The binder covers a broad stretch of β-strands and adjoining loops, where aromatic side chains lie among acidic and basic ones. This surface belongs to a proteinase inhibitor I42 chagasin domain-containing protein from Chloroflexota, possibly represented here by just one domain.

Target: MPGSVWRITSPKANETLDGVLPIVGTADFRPEDVQFYKFELGMPRADNPNEFDWVTLGETRNTPVINGQMEWLYANGLPPGTYILRLILVQWDGNYVGQPYEVAFTIAR

Starting binder, a nanobody: QVQLVESGGGVVQAGGSLRLSCAASGSTDDISEMAWYRQAPGNVRRLVAAILVSIGFINYEDSVRGRFTISRDNAENTVSLQMNSLKPEDTAIYYCNVQVRRKGSRDPYNSWGQGTQVTVSS

In silico complex, binder last:
């Protein structure tokens, strides 16, 4: 059986963002294989901006989405820096499917 | 690796209170976020509350805001969930979860506890 599909289409890699944006893409999976999908935000560390603190962004969601809005990104509250947005599929045992899909973006001010 | 052990679940009448605890051990310096999720019967795990370790930002699910309080004890690497004004719809298995700073490609992304049952009777 072909595996699950997960990707972020918007925001695009290396965009400069502000405001409140929909996170758009695909989280297509079989419910027997994937319990939910979620997003994480990699926040740059002040003491080492090449390292990230990973935090949960938004809600867990379990309805597959194909080329649609999956969550909201509130960029308007983020300090300047480079961030990483992750999309993750989570199995019923709590383990992640494969590798997270990652998109880097910048907050300028 | 981070190991998590939850405690404090049980049966309580509606309107009552419970306090859950989660003790973290192992590579605890790598923890970036500590959280509680819950899984009601027939459903998937839902985020209940999370606390960002570095700066203490706290996020709550809307339905528990004002009733539940997440707190963290840095010295013991323990996260707690104080649950007040409990309702039958709060009945679920509650899971402790941590997000881990990724230092290399072989590191785990997160860890989960075994879960603790909370049952709220009317």
């Amino acid at each position: 059986m072909p595996g699950s599909v997960w990707r972020i289409t918007s925001p695009k890699a290396n965009e400069t963002l502000d405001g409140v944006l929909p996170i758009v893409g695909t989280a297509d999976f079989r419910p027997e294989d994937v319990q939910f999908y979620k997003f994480e935000l990699g926040m740059p560390r002040a003491d080492n901006p090449n390292e990230f603190d990973w935090v949960t962004l938004g809600e867990t969601r379990n309805t597959p989405v194909i080329n649609g809005q999956m969550e909201w990104l509130y960029a308007n509250g983020l300090p300047p820096g480079t961030y990483i947005l992750r999309l993750i599929l989570v199995q019923w045992d709590g383990n992640y499917v494969g590798q997270p899909y990652e998109v880097a973006f910048t907050i300028a001010r | 690796q981070v190991q998590l052990v939850e405690s404090g679940g049980g049966v309580v009448q509606a309107g009552g209170s419970l306090r859950l605890s989660c003790a973290a051990s192992g590579s605890t310096d790598d923890i970036s976020e500590m959280a509680w999720y819950r899984q009601a019967p027939g459903n998937v795990r839902r985020l209940v509350a999370a606390i960002l370790v570095s700066i203490g930002f706290i996020n709550y699910e809307d339905s528990v805001r004002g009733r539940f309080t997440i707190s963290r004890d840095n010295a013991e690497n323990t996260v707690s969930l104080q649950m007040n004004s409990l309702k039958p719809e709060d009945t679920a298995i509650y899971y402790c979860n941590v997000q881990v700073r990724r230092k290399g490609s072989r590191d785990p992304y997160n860890s989960w506890g075994q879960g603790t049952q909370v049952t709220v009777s009317s």

All structures and binding effects here are computed, not measured. Residues are numbered sequentially along each chain, without an antibody numbering scheme. Each trial mutates the template, meaning the best binder design so far.

At the outset, the nanobody's CDR1 and CDR2 loops meet the target strand from D53 to T56, while CDR3 reaches target D53, R86 and Y96. The framework takes part too, touching target Q35, F36, T60 and G94.

## Trial 1

What do L52->Y and N110->Y do to the predicted strength of the complex?

They weaken it greatly. In the template, L52 of CDR2 rests against target V55, and N110 of CDR3 hydrogen-bonds to target Y96. The variant cannot be placed reliably, so its contacts are unknown. Either tyrosine may be too bulky for its site.

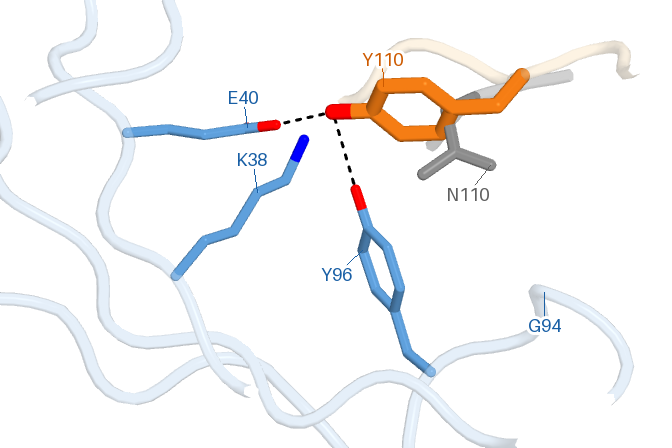
N110->Y beside target K38, E40, G94 and Y96, with the old side chain gray, the new one orange and target residues blue. In every panel, a dashed line is a polar contact in that particular model; a bond that most other predictions lack is treated as absent in the text.

## Trial 2

Do E33->G and Y109->F compromise predicted binding relative to the template?

Yes, they do. E33 in CDR1 lies against target V55 and hydrogen-bonds to both the backbone and side chain of T56, while Y109 in CDR3 touches target R86, Y96 and P100. Neither replacement keeps a steady contact, and the binder shifts. Losing the glutamate side chain or the tyrosine hydroxyl could be responsible.

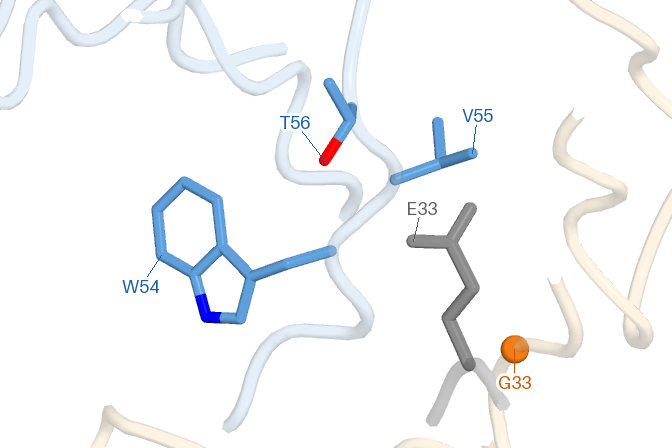
E33->G with target W54, V55 and T56.

## Trial 3

Is the nanobody expected to be a worse binder than the template after E33->S and R101->Q?

Yes, much worse, and its position becomes uncertain. Serine is probably too short to reproduce the hydrogen bonds from E33 to target T56. Neutral glutamine cannot replace the salt bridge between CDR3's R101 and target D53, although it would remove a like charge near target R45.

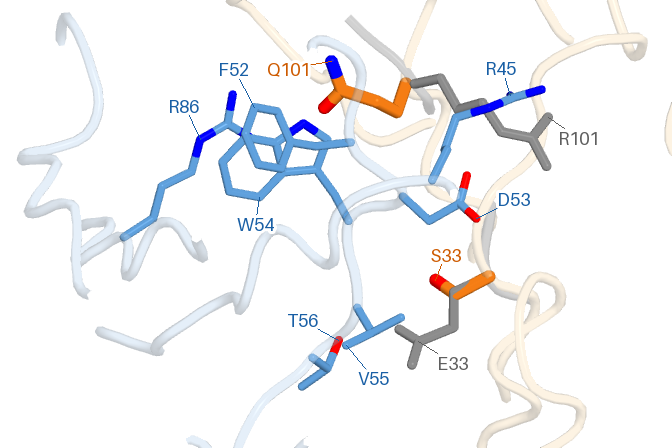
R101->Q and E33->S overlaid on the template's pose, near target R45, D53, V55 and T56.

## Trial 4

Do S32->W and R101->I hurt or help modelled binding?

They hurt it badly, leaving no dependable pose. The small S32 of CDR1 sits against target D53 and hydrogen-bonds to the backbone of W54, a fit that tryptophan may crowd. Isoleucine at 101 also gives up the charge that pairs with target D53.

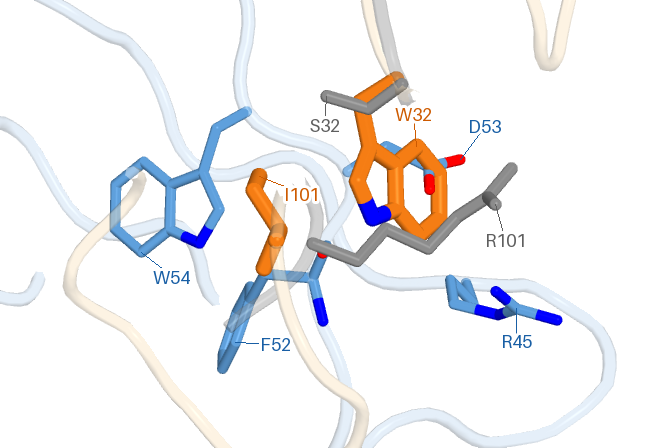
R101->I and S32->W overlaid on the template's pose, near target R45, F52, D53 and W54.

## Trial 5

E33->D with L52->I: keep or toss, going by predicted binding?

Toss, because it worsens sharply. Both mutations are conservative, yet the binder finds no convincing placement. Aspartate keeps the charge but has less reach toward target T56, and isoleucine presents a differently branched shape to target V55. Geometry may matter as much as chemical class along this strand.

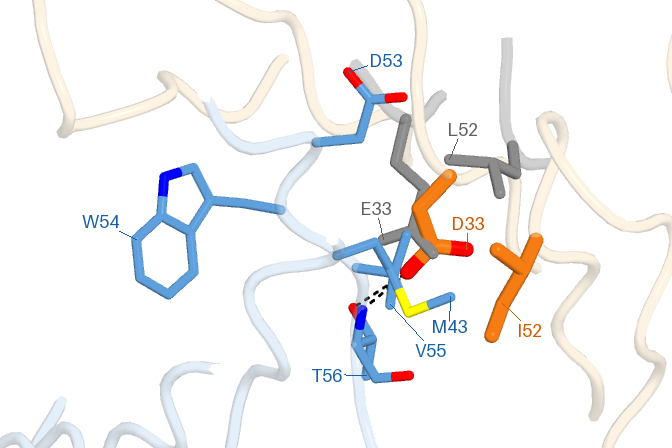
E33->D and L52->I beside target D53, W54, V55 and T56.

## Trial 6

How do S54->T and Q99->D affect the computed strength of the complex?

They strengthen it, and both enter the template. In CDR2, threonine keeps serine's hydrogen bond to target D53 and adds close contact with it. In CDR3, position 99 trades a hydrogen bond to target Y96 for a salt bridge with K38, though it lies near the acidic E40. Framework Y37 also gains a hydrogen bond to target K38. Either mutation could account for the gain.

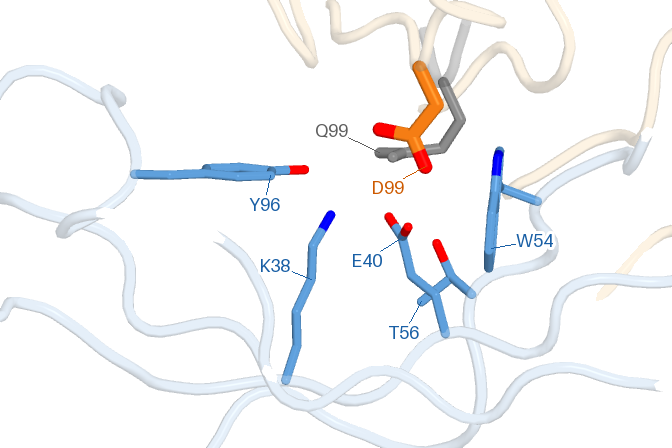
Q99->D among target K38, E40, W54, T56 and Y96.

## Trial 7

Is predicted binding compromised by D99->M and N110->F?

Yes, severely. Methionine touches target E40, W54 and V55 but forfeits the salt bridge with K38. Phenylalanine lies against target G94 and Y96 but cannot make asparagine's hydrogen bond. The binder shifts, and its Y109 loses contact with target Y96. Nonpolar contact seems a poor exchange for these polar interactions.

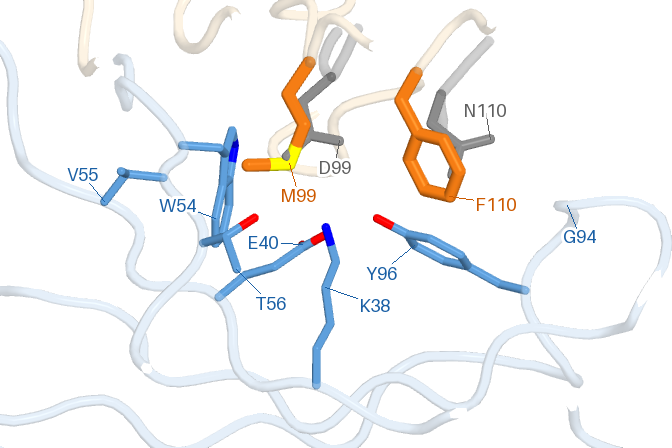
D99->M and N110->F near target K38, E40, W54, G94 and Y96.

## Trial 8

After L52->H and V100->F, is the nanobody predicted to bind worse than the template?

No, it binds about the same in the model, and the template stays. Histidine touches target D53 and V55, just as leucine does. V100 in CDR3 only grazes target W54, and phenylalanine finds no lasting contact. Some framework hydrogen bonds are lost and others gained, with little apparent net effect.

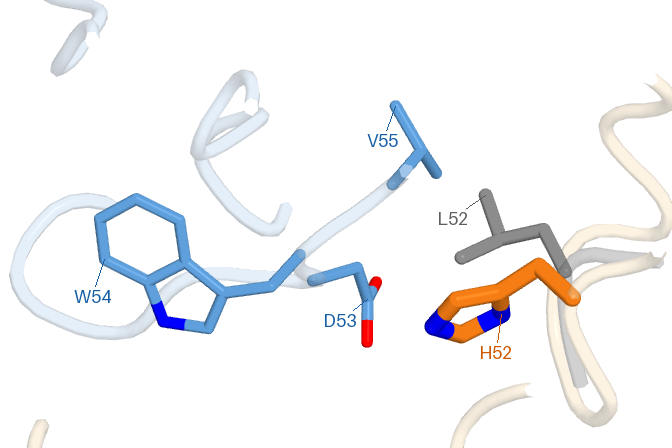
L52->H beside target D53, W54 and V55.

## Trial 9

Are F57->M and Y109->R expected to hurt or help binding?

They help, and both join the template. Arginine keeps tyrosine's contact with target Y96, gives up P100 and adds a hydrogen bond to the backbone of G98. Position 57 in CDR2 has no steady contact before or after, so arginine is the likelier contributor, though it is not tested alone.

Elsewhere, binder R101 settles against target R45 and E51. Binder D99 now touches target W54 and loses its salt bridge with K38, suggesting that this bridge is dispensable.

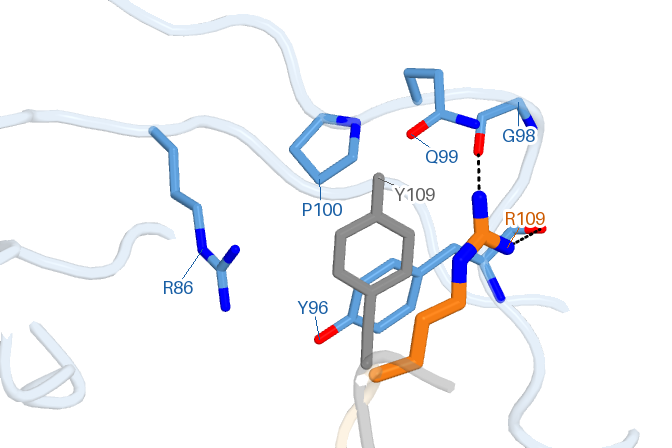
Y109->R with target R86, Y96, G98, Q99 and P100.

## Trial 10

R101->Y with D107->Y: does predicted binding say keep or toss?

Toss, as it falls steeply, and the pose is unreliable. In the template's CDR3, R101 pairs with target D53, while D107 forms a salt bridge with target R86 and a hydrogen bond with W54. Tyrosines add bulk and remove both charges, which probably undoes this complementarity.

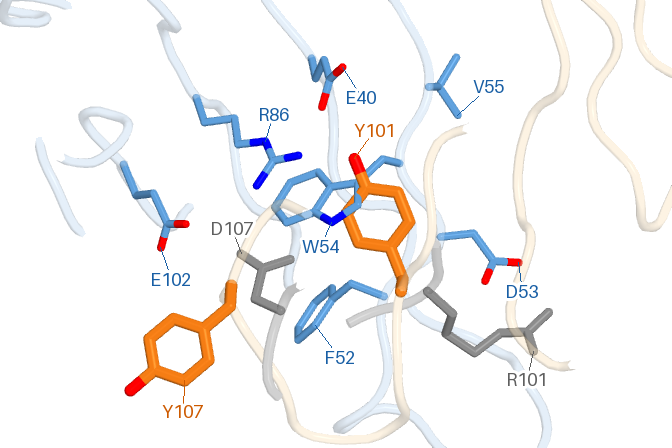
R101->Y and D107->Y overlaid on the template's pose, near target D53, W54, R86 and E102.

## Trial 11

What happens to the modelled strength of the complex with R102->V and D107->M?

It drops greatly. R102 in CDR3 lies along target F52, W54 and I84, forms a salt bridge with E102 and makes a backbone hydrogen bond with F52. Valine holds none of these contacts. Methionine at 107 touches target P100 in place of W54 and R86. Binder R106 picks up the bridge to target E102, apparently without making up the loss.

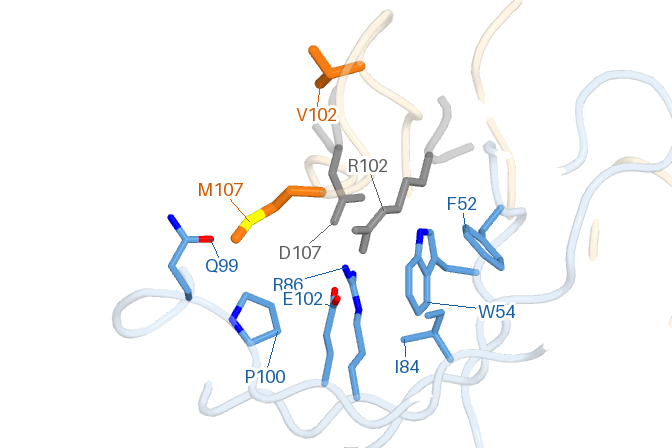
D107->M and R102->V among target F52, W54, I84, R86, P100 and E102.

## Trial 12

Do R101->Y and R102->K compromise the template's predicted binding?

Yes, heavily. Tyrosine leaves target D53, instead touching W54 and hydrogen-bonding to E40 and R86. Lysine keeps the positive charge yet makes no steady contact, hinting that position 102 benefits from arginine's flat guanidinium group, unless the neighboring tyrosine displaces it. Binder S32 also loses its hold on target D53 and W54.

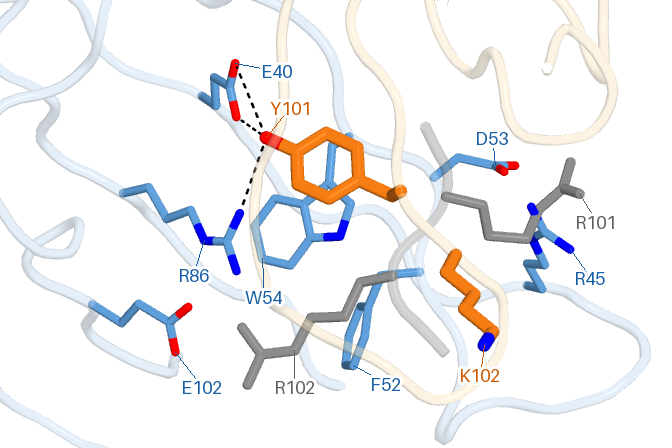
R101->Y and R102->K near target E40, F52, D53, W54, R86 and E102.

## Trial 13

Do T54->R and K103->R make this a worse binder in the prediction?

Yes, far worse. Arginine at 54 turns a hydrogen bond with target D53 into a salt bridge, but brings another positive charge against target R45. Binder R101 loses contact with target R45 and E51, perhaps through crowding or repulsion. In CDR3, K103 rests on target E51, whereas its replacement only brushes it.

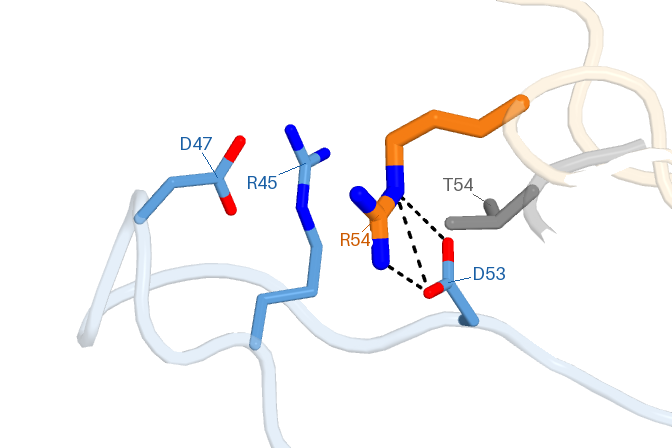
T54->R beside target R45, D47 and D53.

## Trial 14

Do E33->Y and V100->Y help or hurt computed binding?

They hurt it greatly, and no trustworthy pose emerges. Tyrosine probably cannot reproduce the fit of E33 against target V55 and T56. Position 100, at the edge of target W54, accepts an aromatic ring in trial 8, so suspicion falls mainly on position 33.

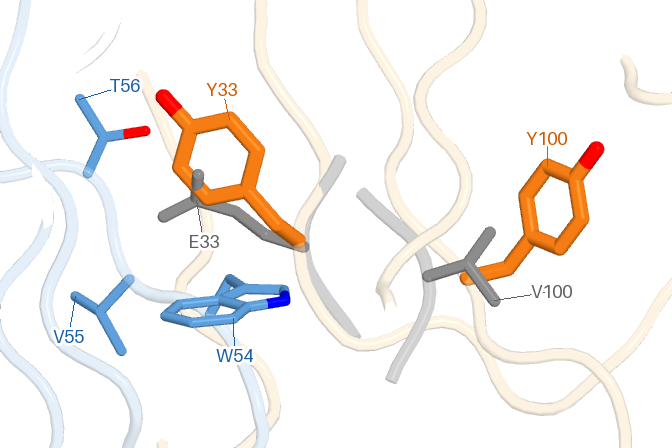
E33->Y and V100->Y overlaid on the template's pose, near target W54, V55 and T56.

## Trial 15

Keep or toss S32->P and R109->H, judged on expected binding?

Toss, since it is much poorer and the placement is uncertain. Proline has neither a hydroxyl nor a backbone NH to offer target W54, and it constrains CDR1. Histidine is shorter than arginine and may fail to reach the backbone of target G98.

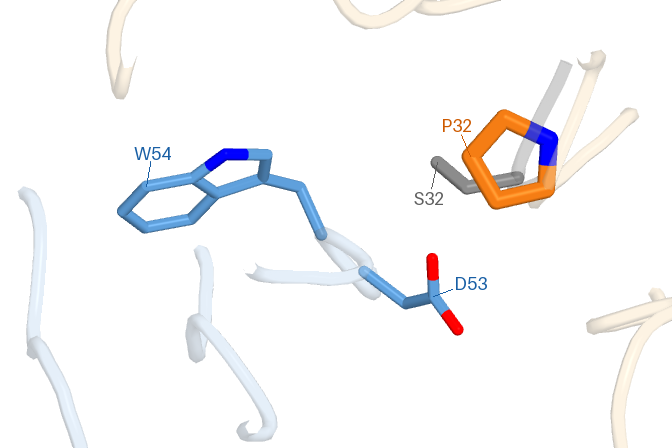
S32->P beside target D53 and W54.

## Trial 16

What is the predicted effect of S32->W and D99->T on the complex?

It is greatly weakened, with no well-defined pose. Threonine removes the charge of D99, which lies by target W54 and E40, but its own effect cannot be separated out. Tryptophan at 32 gives the same result as in trial 4 with a different partner, consistent with limited room beside target D53 and W54.

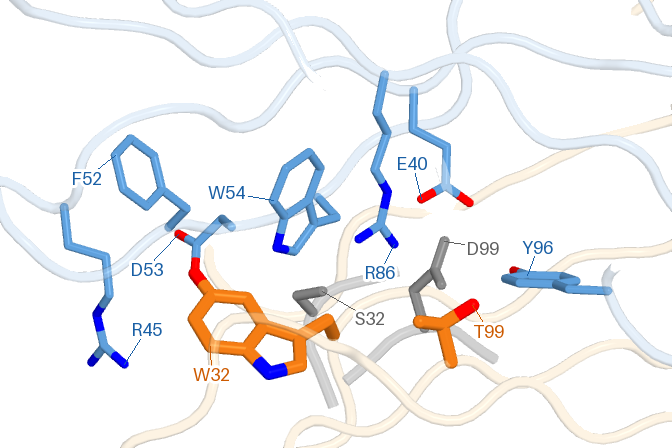
S32->W and D99->T near target E40, D53, W54 and R86.

## Trial 17

Is modelled binding compromised after N97->W and R109->T?

Yes, by a wide margin, and the binder's position is unresolved. N97, at the base of CDR3, just skims target K38, and there may be no space for tryptophan. Threonine probably lacks the length to lie along target Y96 and reach G98 as arginine does.

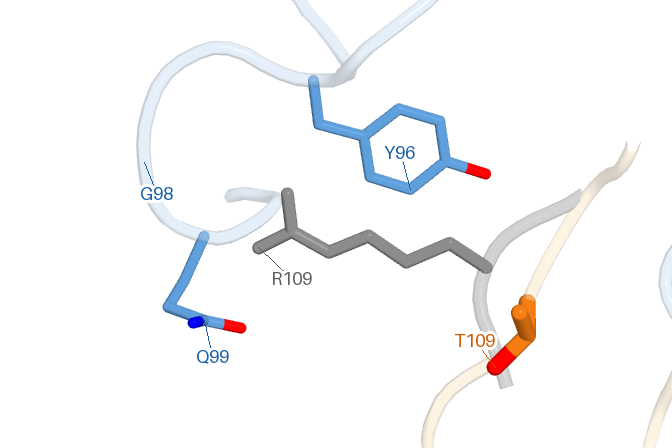
R109->T overlaid on the template's pose, near target Y96, G98 and Q99.

## Trial 18

With S32->Y and R102->Q, is the binder predicted to be worse than the template?

Yes, much worse, and it cannot be placed with confidence. Tyrosine puts a large ring where serine fits closely against target D53 and W54. Glutamine cannot form arginine's salt bridge with target E102 and offers less surface to F52, W54 and I84. Either could be enough.

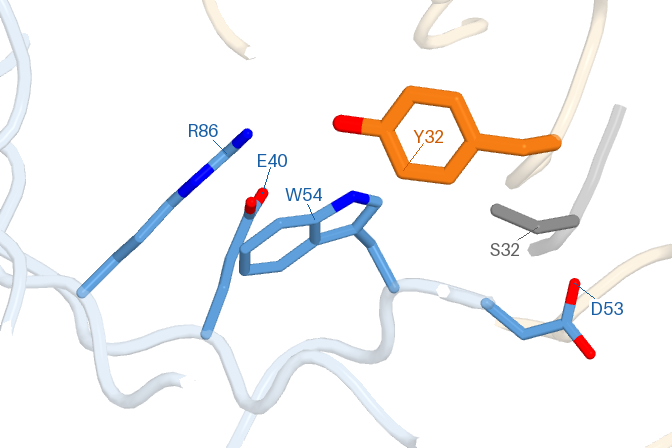
S32->Y near target E40, D53, W54 and R86.

## What the target favors

The best design comes from trial 9 and carries S54->T, F57->M, Q99->D and Y109->R. It is predicted to bind far better than the starting nanobody, with a confidently modelled interface.

Final binder: QVQLVESGGGVVQAGGSLRLSCAASGSTDDISEMAWYRQAPGNVRRLVAAILVTIGMINYEDSVRGRFTISRDNAENTVSLQMNSLKPEDTAIYYCNVDVRRKGSRDPRNSWGQGTQVTVSS

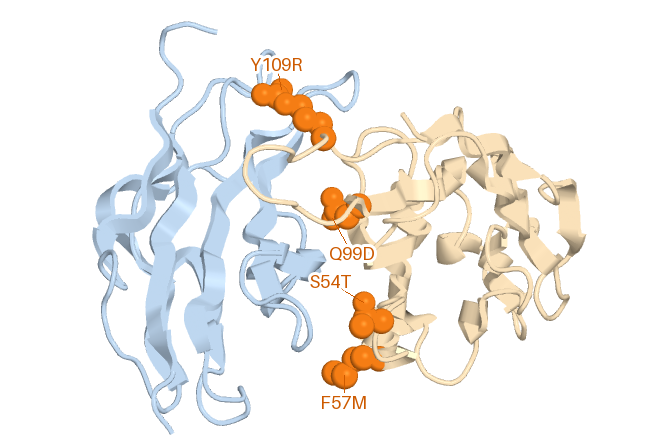
The whole final complex, with the target pale blue, the binder pale orange and side chains that differ from the start as orange spheres.

Because every trial pairs its mutations, preferences at single positions are inferences. Along the target strand from D53 to T56, the predictions favor a small serine at binder position 32, a full-length glutamate at 33 and a compact hydroxyl-bearing residue such as threonine at 54. Position 52 appears to accept leucine or histidine.

In CDR3, they favor charges matched to the target: R101 for target D53, R102 for target E102 and the hydrophobic patch beside it, and D107 for target R86 and W54. Binder D99 and K103 also belong to the best design, though their individual roles are less clear. At the target's Y96 loop, the preferred combination is a long arginine at 109 and a hydrogen-bonding asparagine at 110. Framework residues Y37, V44, R45, R46 and W112 complete the interface, but no trial tests them.

The predictions argue against bulky rings or proline at binder position 32, replacing E33, stripping the charges from 101, 102 or 107, and crowding more positive charge against target R45. Even conservative swaps call for caution, since this surface appears to select for a side chain's reach and shape as well as its charge.